# Mutating a minibinder against growth inhibitor PemK

The target was the growth inhibitor PemK from Hyphomicrobiales.

Target sequence: MARIPPPEPGLVVRYDFLWPEDAARGLVSGKDRPACVVLVVARPLHPQSPEVILLPITHRPPSPGSFALELPAAEKRRLGLDDERSWIAIEYANREDWPKGLVPVGGRNEGFTYGTLSGPIARQLAELLRAAARARRVTIVPRP

Starting binder: MELVAEYKYGDDASALVFKTDEGYNFLVIIDKNNYPQYILVEIPVKDLDIALEILKKFIEELKKQ

Here is the predicted structure of the unmutated complex.
């Protein structure tokens, strides 16, 4: 049986990610894709099972002016992702109970994770997320 | 949800403060071991001063870890 690690920021997983536009059309299932845990949710007054905020990793180039971070080819190779250009799309998030929606990565180890973002990439992501949040450009889809 | 403030907690942590119908949500950024930690802290307390005291204690405990 595959092990599922505890959630932490920067963790890259395969996940049933639901885009906000699809959720608005009434869809309840997403599409399996790489996704990054960017936030862990804490409730100091009412501790609960872990919840996370996930951002999708996509081959669709960002629209001009949107918040997105391209993953360098070396980062993608290190994580075992494909060799197509990819971006973390920062404006579109899912909120999820951990570890619901995870899909096995497949291949050599049947695990659920690709790995963790490198420190430099994680720092760039954090700065972009902060900027997107200040600009109110992050849409969060709560998953059931 | 409305961004109403930003606070610093030492030179390694900060929080964006969002007002909600039930209280406040805080996007906390802490730099630990040269790796950023992002935490969404939800505090359902409508009095901001009280919510900030709870947040301060939460951040202090995180820094000890």
């Amino acid at each position: 049986m595959a092990r599922i690690p505890p959630p932490e920021p920067g963790l890259v997983v395969r996940y049933d990610f639901l885009w906000p536009e699809d959720a608005a059309r009434g869809l309840v299932s997403g599409k399996d894709r790489p996704a990054c845990v960017v936030l862990v949710v804490a409730r100091p007054l009412h501790p609960q099972s872990p919840e996370v905020i996930l951002l999708p990793i996509t081959h669709r180039p960002p629209s001009p002016g949107s918040f997105a971070l391209e993953l360098p080819a070396a980062e993608k190779r290190r994580l075992g992702l494909d060799d197509e250009r990819s971006w973390i799309a920062i404006e579109y998030a899912n909120r999820e109970d951990w570890p619901k929606g995870l899909v096995p990565v497949g291949g050599r180890n049947e695990g659920f994770t690709y790995g963790t973002l490198s420190g430099p990439i994680a720092r760039q992501l954090a700065e972009l997320l902060r900027a997107a949040a200040r600009a109110r450009r992050v849409t969060i889809v709560p998953r059931p | 949800m409305e961004l109403v403030a930003e606070y610093k907690y030492g030179d390694d942590a900060s929080a964006l403060v969002f007002k909600t119908d039930e209280g406040y949500n805080f996007l906390v950024i802490i730099d630990k071991n040269n790796y950023p930690q992002y935490i969404l802290v939800e505090i359902p307390v409508k009095d901001l001063d009280i919510a900030l005291e709870i947040l301060k204690k939460f951040i202090e405990e995180l820094k000890k870890q």

All structures, and all verdicts on whether a mutation helped, hurt or made no difference, were computed rather than measured.

## Trial 1: A5G/D31E

A5G/D31E ranked higher than the start and was carried forward. On binder strand 3, Glu31 kept the salt bridge that Asp31 had made with target Arg123, while position 5 stayed off the interface. Binder Phe18, Leu27 and Ile29 gained contacts with target Ala133, Leu129 and Ala126, respectively. The sheet may have settled better against this target helix, though neither mutation was tested alone.

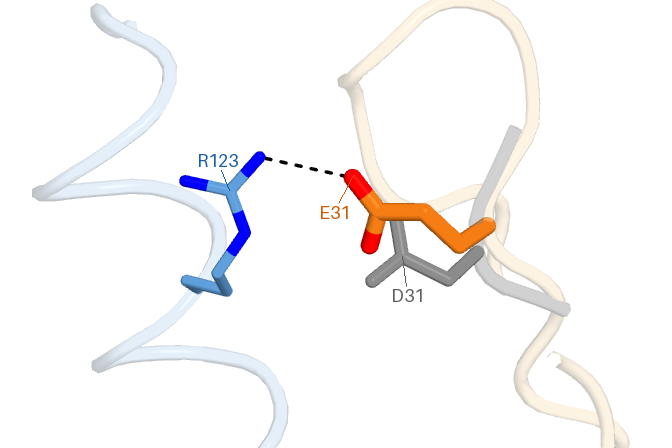
D31E beside target Arg123, with the old side chain in gray, the new one in orange and the target in blue. Throughout, dashed lines are the polar contacts of just the one model drawn; the text follows the consensus of the predictions, so the two can differ.

## Trial 2: L27Q/P36E/E42G

L27Q/P36E/E42G ranked far lower than the best design so far, and the binder could not be placed reliably. Previously, binder Leu27 had rested on target Leu39 and Leu129, Pro36 on target Ala122 and Arg123, and Glu42 had formed salt bridges with target Arg43 and Arg95. Giving up nonpolar packing and charge pairing together was probably too costly.

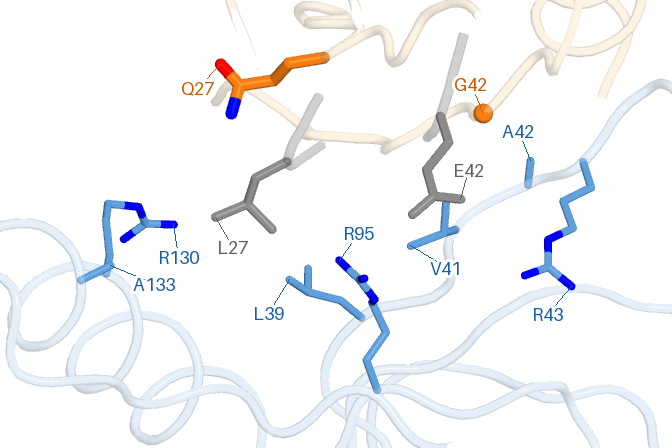
E42G and L27Q, with target Leu39, Arg43, Arg95 and Arg130.

## Trial 3: L3W/P36Y/F58V

With L3W/P36Y/F58V, predicted binding was sharply reduced. Binder position 3 traded packing on target Arg134 for a backbone hydrogen bond to Arg136. Tyr36 touched target Ala126 instead of Ala122, and the smaller Val58 no longer reached target Ala42. Binder Leu27, Ile29 and Tyr35 also lost contacts, suggesting that the size changes disturbed the wider fit.

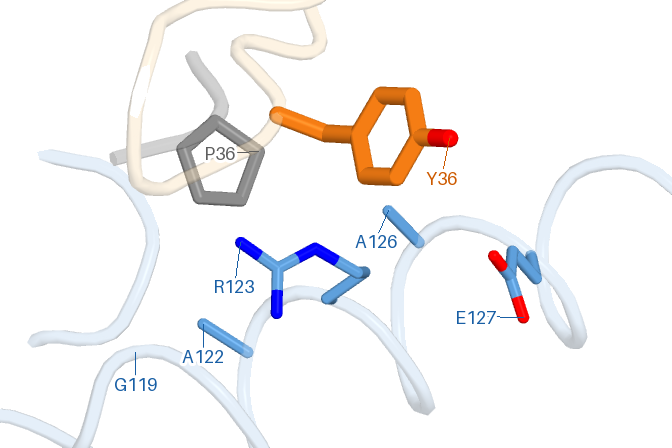
P36Y among target Ala122, Arg123 and Ala126.

## Trial 4: L27Q/E31L/N34M/Y35N

The modelled interface deteriorated badly with L27Q/E31L/N34M/Y35N. Binder Tyr35 had covered target Thr116, Gly119 and Ala122 and hydrogen-bonded to the Leu117 backbone, none of which the shorter asparagine did. Leu31 lost the salt bridge to target Arg123, Met34 only grazed that arginine, and Gln27 exchanged hydrophobic packing for a backbone hydrogen bond to target Arg130. Any of these losses could have contributed.

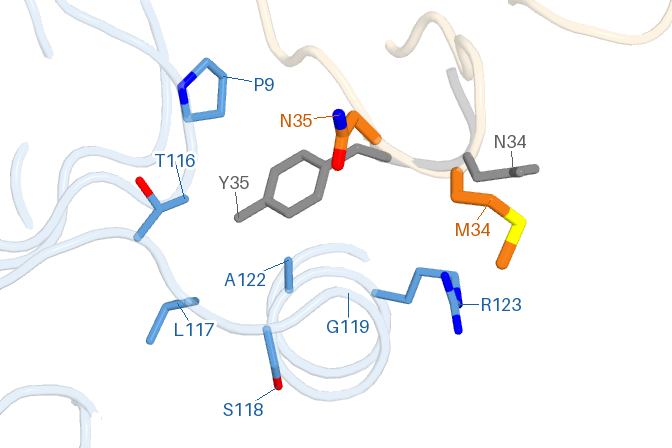
Y35N and N34M near target Thr116, Leu117, Gly119, Ala122 and Arg123.

## Trial 5: E6Q/L16W/L40Y

E6Q/L16W/L40Y underperformed heavily in silico. Binder Glu6 had paired with the charges of target Arg130 and Arg134 while Leu16 lay against them, and neither replacement held a contact. Tyr40 kept the backbone pairing with target Val40 and Ala42 and added packing on Leu39, so the damage more likely arose at the arginines.

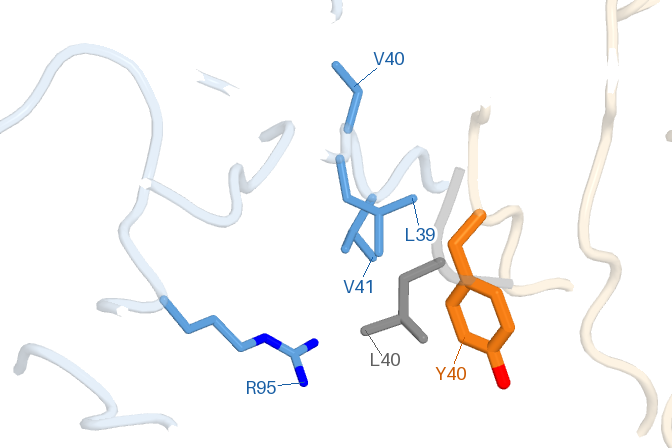
L40Y alongside target Leu39, Val40, Val41 and Arg95.

## Trial 6: E31D/P36R/Y38V/F58Y

E31D/P36R/Y38V/F58Y improved predicted binding and became the best design so far. Binder Val38 gave up the tyrosine's contacts with the target helix but kept its backbone pairing with target Val40. Asp31 still paired with target Arg123, Tyr58 still covered target Ala42 and Pro44, and binder Leu40 gained target Leu39. Arg36, however, put a like charge beside target Arg123. The contacts did not readily explain the gain.

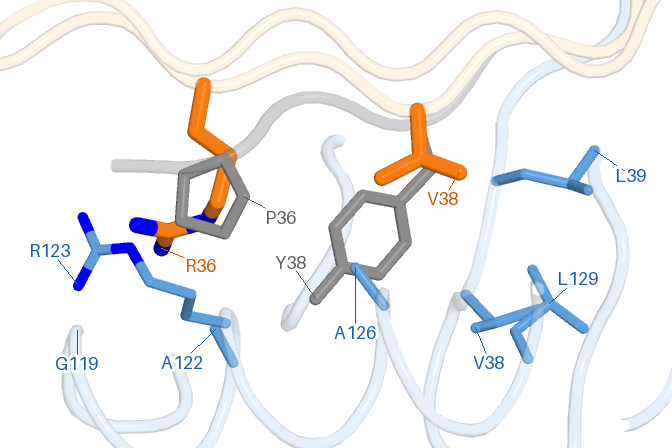
Y38V and P36R facing target Val38, Leu39, Ala122, Arg123 and Ala126.

## Trial 7: E6I/F18E/L27M/Q37F

E6I/F18E/L27M/Q37F ranked much lower and gave no trustworthy model of the complex. Isoleucine could not replace binder Glu6's salt bridges, and Glu18 put a charge where a ring had met target Ala133. Both were plausible causes, although binder Leu27's packing on target Leu129 and Gln37's faint contact with target Pro9 may also have changed.

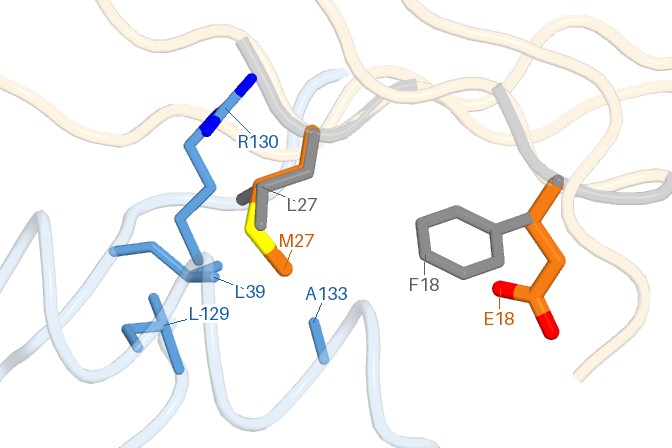
L27M and F18E overlaid on the earlier pose, near target Leu39, Leu129 and Ala133.

## Trial 8: L3Q/F18I/L40M

Predicted binding fell steeply with L3Q/F18I/L40M. Binder Met40 reproduced the leucine's contacts, but Gln3 lost target Arg134, Ile18 lost target Ala133, and binder Leu16 came away from target Arg130. Packing at this end of the target helix therefore seemed important.

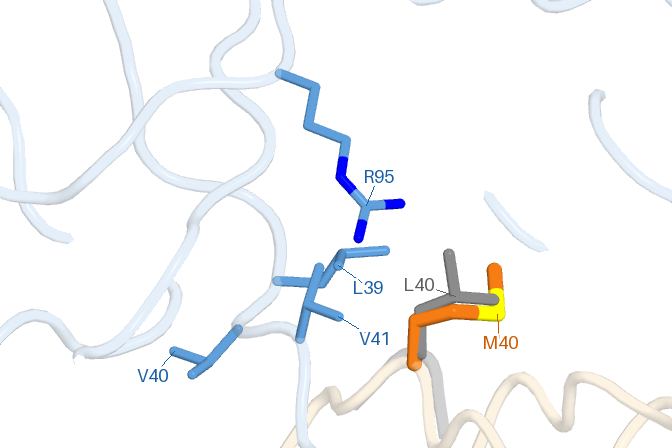
L40M next to target Leu39, Val40, Val41 and Arg95.

## Trial 9: L27I/V41F

L27I/V41F underperformed in silico. Binder Phe41 reached target Ala42 as well as Pro44, but binder Tyr58 lost its own contact with that alanine. Ile27 merely brushed target Leu129, where leucine had packed, so shape may have mattered here as well as hydrophobicity.

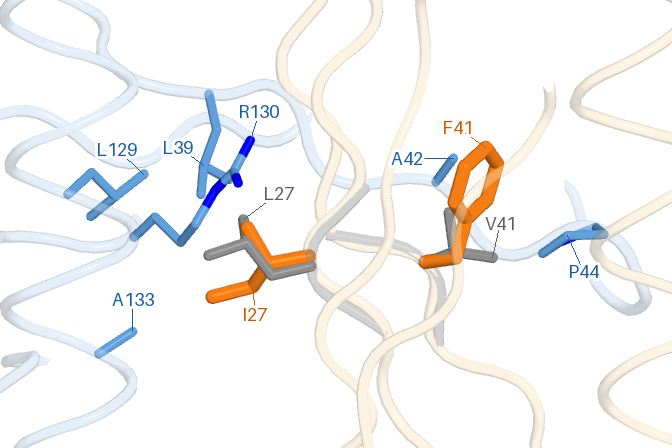
V41F and L27I, with target Ala42, Pro44, Leu129 and Ala133.

## Trial 10: E42I/P44A

E42I/P44A made the modelled interface deteriorate severely. Binder Ile42 retained the backbone pairing with target Ala42 but lost the salt bridges to Arg43 and Arg95. Further along the strand, binder Val38 no longer paired with target Val40. Because the binder's Pro44 had only skimmed target Leu45 and His46, the missing carboxylate was the likelier cause.

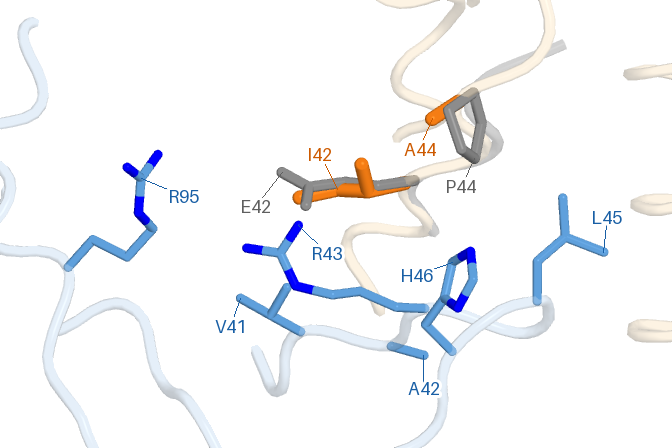
E42I and P44A near target Arg43, Leu45, His46 and Arg95.

## Trial 11: E6R/L27K/V41T

E6R/L27K/V41T ranked far lower, and the binder shifted position. Its Arg6 and Lys27 made no lasting contacts, Thr41 lost target Pro44, and binder Leu3, Leu16 and Phe18 lost packing on the target helix. Target Arg130 and Arg134 probably repelled the added positive charges.

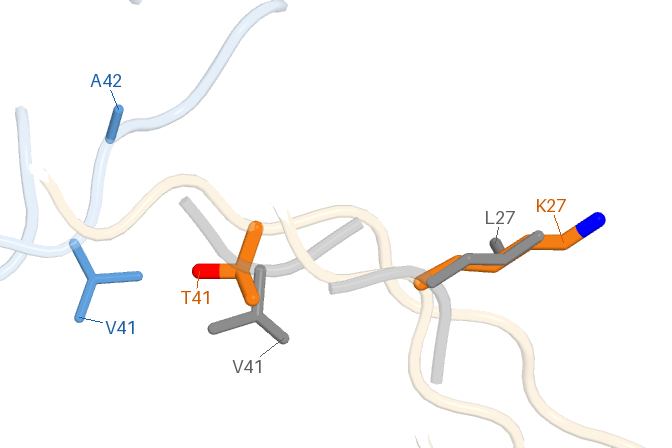
L27K and V41T near target Val41 and Ala42, with the old binder superimposed on the new pose.

## Trial 12: E6K/L27I/R36S/V38L

E6K/L27I/R36S/V38L greatly reduced predicted binding and left the binder's placement uncertain. Lys6 reversed the charge that had complemented target Arg130 and Arg134, making it a likely culprit. The other mutations altered side chains that had packed on target Leu129, Arg123, Pro9 and Leu39, so they could not be cleared.

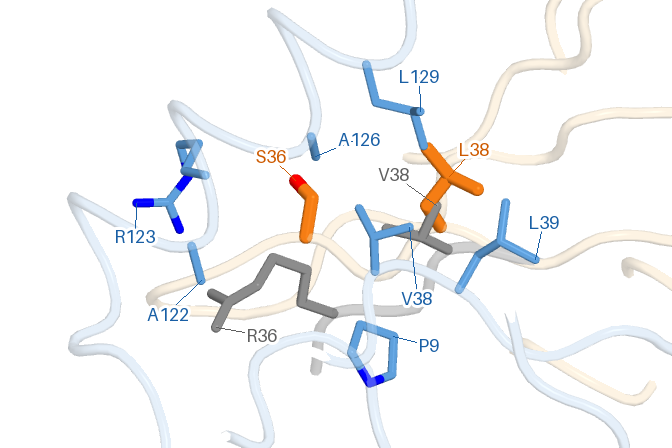
V38L and R36S overlaid on the earlier pose, near target Pro9, Leu39 and Arg123.

## Trial 13: V28T/Y58F

Predicted binding was essentially unchanged by V28T/Y58F, and the mutations were not kept. Binder position 28 stayed out of contact, and Phe58 lay on target Ala42 and Pro44 just as tyrosine had. The hydroxyl at position 58 apparently contributed little.

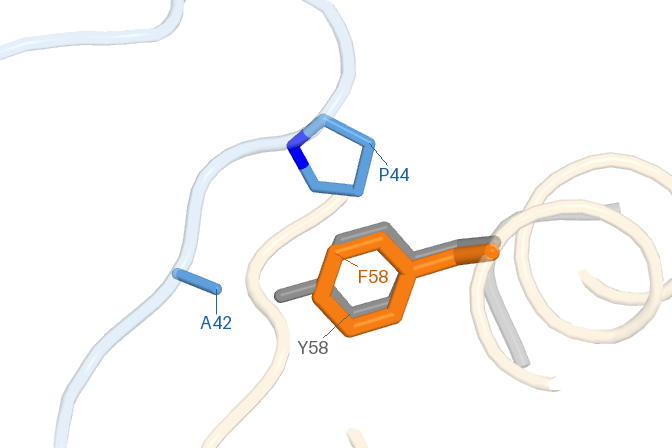
Y58F against target Ala42 and Pro44.

## Trial 14: F18Y/I29F/D31A/I43M

F18Y/I29F/D31A/I43M ranked lower. Binder Tyr18 hydrogen-bonded to the backbone of target Ala133, Ala31 lost the salt bridge to target Arg123, and Met43 touched target Leu45 instead of Pro44. Phe29 kept the isoleucine's partners, target Ala126 and Arg130, but binder Leu16 and Leu27 lost contacts with that helix, perhaps because the larger ring held it away.

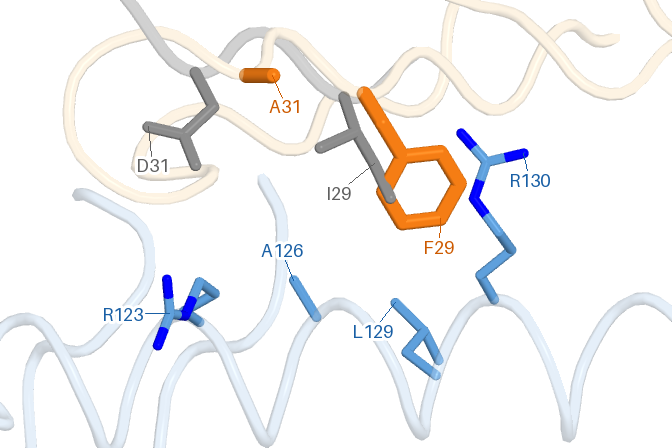
I29F and D31A facing target Arg123, Ala126, Leu129 and Arg130.

## Trial 15: R36P/V38R/I59V

R36P/V38R/I59V underperformed the best design so far in silico. Binder Pro36 removed the like charge beside target Arg123 and regained packing on Ala122, while position 59 remained off the interface. Arg38 hydrogen-bonded to the backbones of target Val38 and Ala122. The cost of fitting a long, charged side chain into this largely nonpolar spot may have outweighed those bonds.

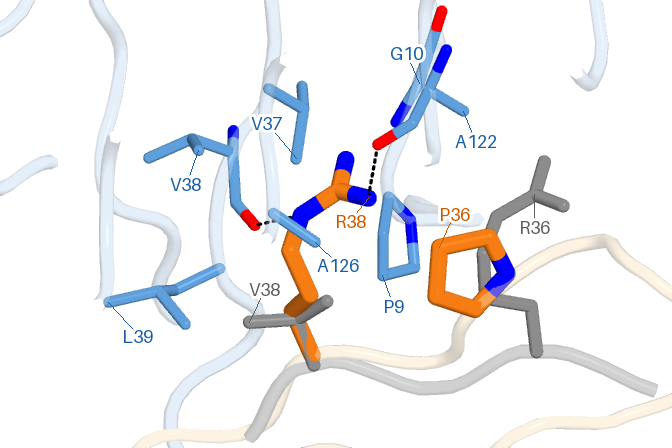
V38R and R36P among target Pro9, Val38, Ala122 and Ala126.

## Trial 16: Y7K/R36P/V38T

Y7K/R36P/V38T outperformed the best design so far in silico and replaced it. Binder Thr38 kept the pairing with target Val40, hydrogen-bonded to the backbone of target Val38 and packed on Ala126. With Pro36 restored, binder Asn34 and Tyr35 regained contacts, although Asp31 lost its salt bridge. Position 7 made no contact before or after. Since trial 15 also restored proline, the difference plausibly came from threonine, which offers a hydroxyl on a valine-like shape.

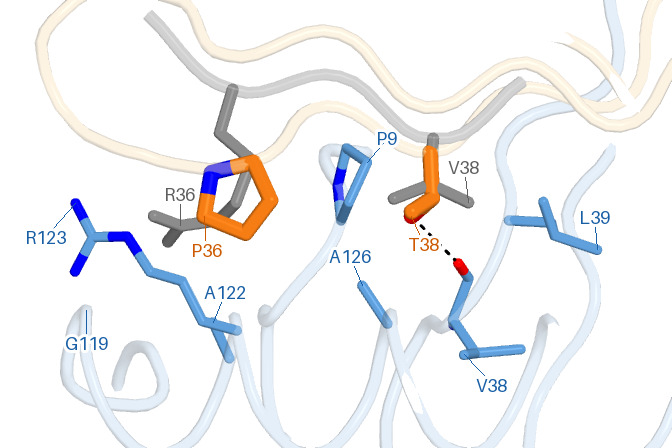
V38T and R36P, with target Val38, Leu39, Ala122, Arg123 and Ala126.

## Trial 17: I29Q/P36K/T38S/I54L

With I29Q/P36K/T38S/I54L, the modelled interface deteriorated sharply. Binder Ser38 lost the hydrogen bond to target Val38 and the packing on Ala126, hinting that threonine's methyl group had helped position the side chain. Lys36 put a positive charge beside target Arg123, Gln29 lost target Arg130, and binder Asn34 and Tyr35 lost hydrogen bonds. Leu54 preserved the contact with target Leu45.

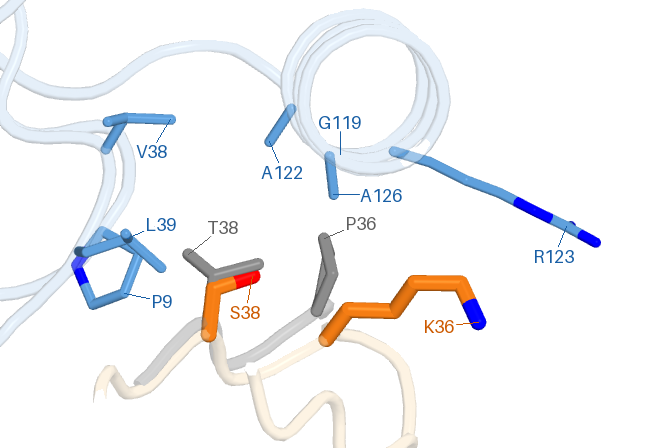
T38S and P36K near target Pro9, Val38, Arg123 and Ala126.

## Trial 18: F26R/I50K/K57E/Y58F

F26R/I50K/K57E/Y58F ranked far lower, with no dependable binding orientation. Binder positions 26, 50 and 57 had made no persistent target contact, and Y58F had been tolerated in trial 13. Replacing the hydrophobic Phe26 and Ile50 with charged residues may instead have destabilized the binder's own fold.

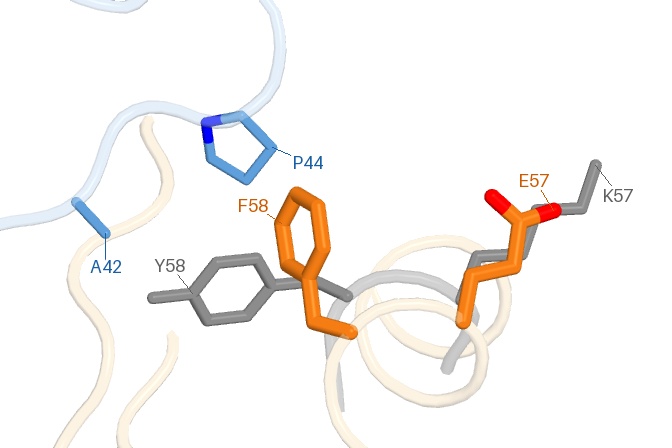
Y58F and K57E overlaid on the earlier pose, beside target Ala42 and Pro44.

## The final design

The best design overall came from trial 16. It differed from the start by A5G/Y7K/Y38T/F58Y, ranked far higher, and had a confidently predicted interface.

Final binder: MELVGEKKYGDDASALVFKTDEGYNFLVIIDKNNYPQTILVEIPVKDLDIALEILKKYIEELKKQ

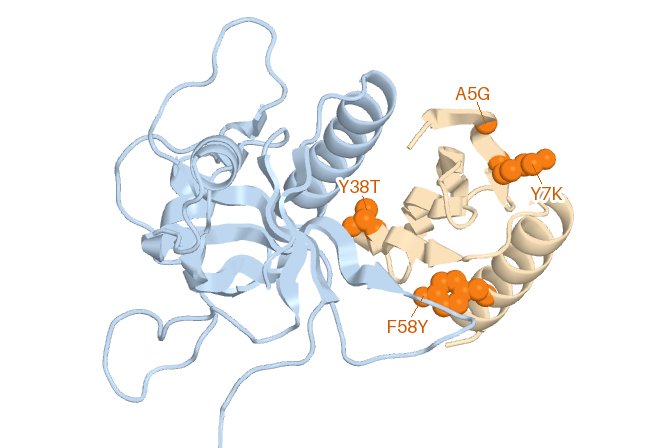
The final complex, with the target in pale blue, the binder in pale orange and side chains that differ from the start as orange spheres.

## What PemK wanted from a binder

Every trial combined mutations, so preferences at single positions remained inferences. The predictions favored a binder strand whose positions 38, 40 and 42 paired with the backbone of target Val40 and Ala42. Position 38 did best with a small, beta-branched residue, especially threonine, alongside Tyr35, Pro36 and Leu40.

They also favored glutamate at binder position 6, facing target Arg130 and Arg134, and at 42, facing target Arg43 and Arg95. The salt bridge from binder position 31 appeared dispensable. Hydrophobic packing on the target helix came from binder Leu3, Leu16, Phe18, Leu27 and Ile29. Binder Val41, Ile43, Ile54 and either phenylalanine or tyrosine at 58 covered target Ala42, Pro44 and Leu45.

The changes to avoid, by these predictions, were neutralizing either glutamate, putting a positive charge at position 6, making the helix-facing hydrophobic residues polar or differently shaped, and adding charge at positions likely to support the binder's core.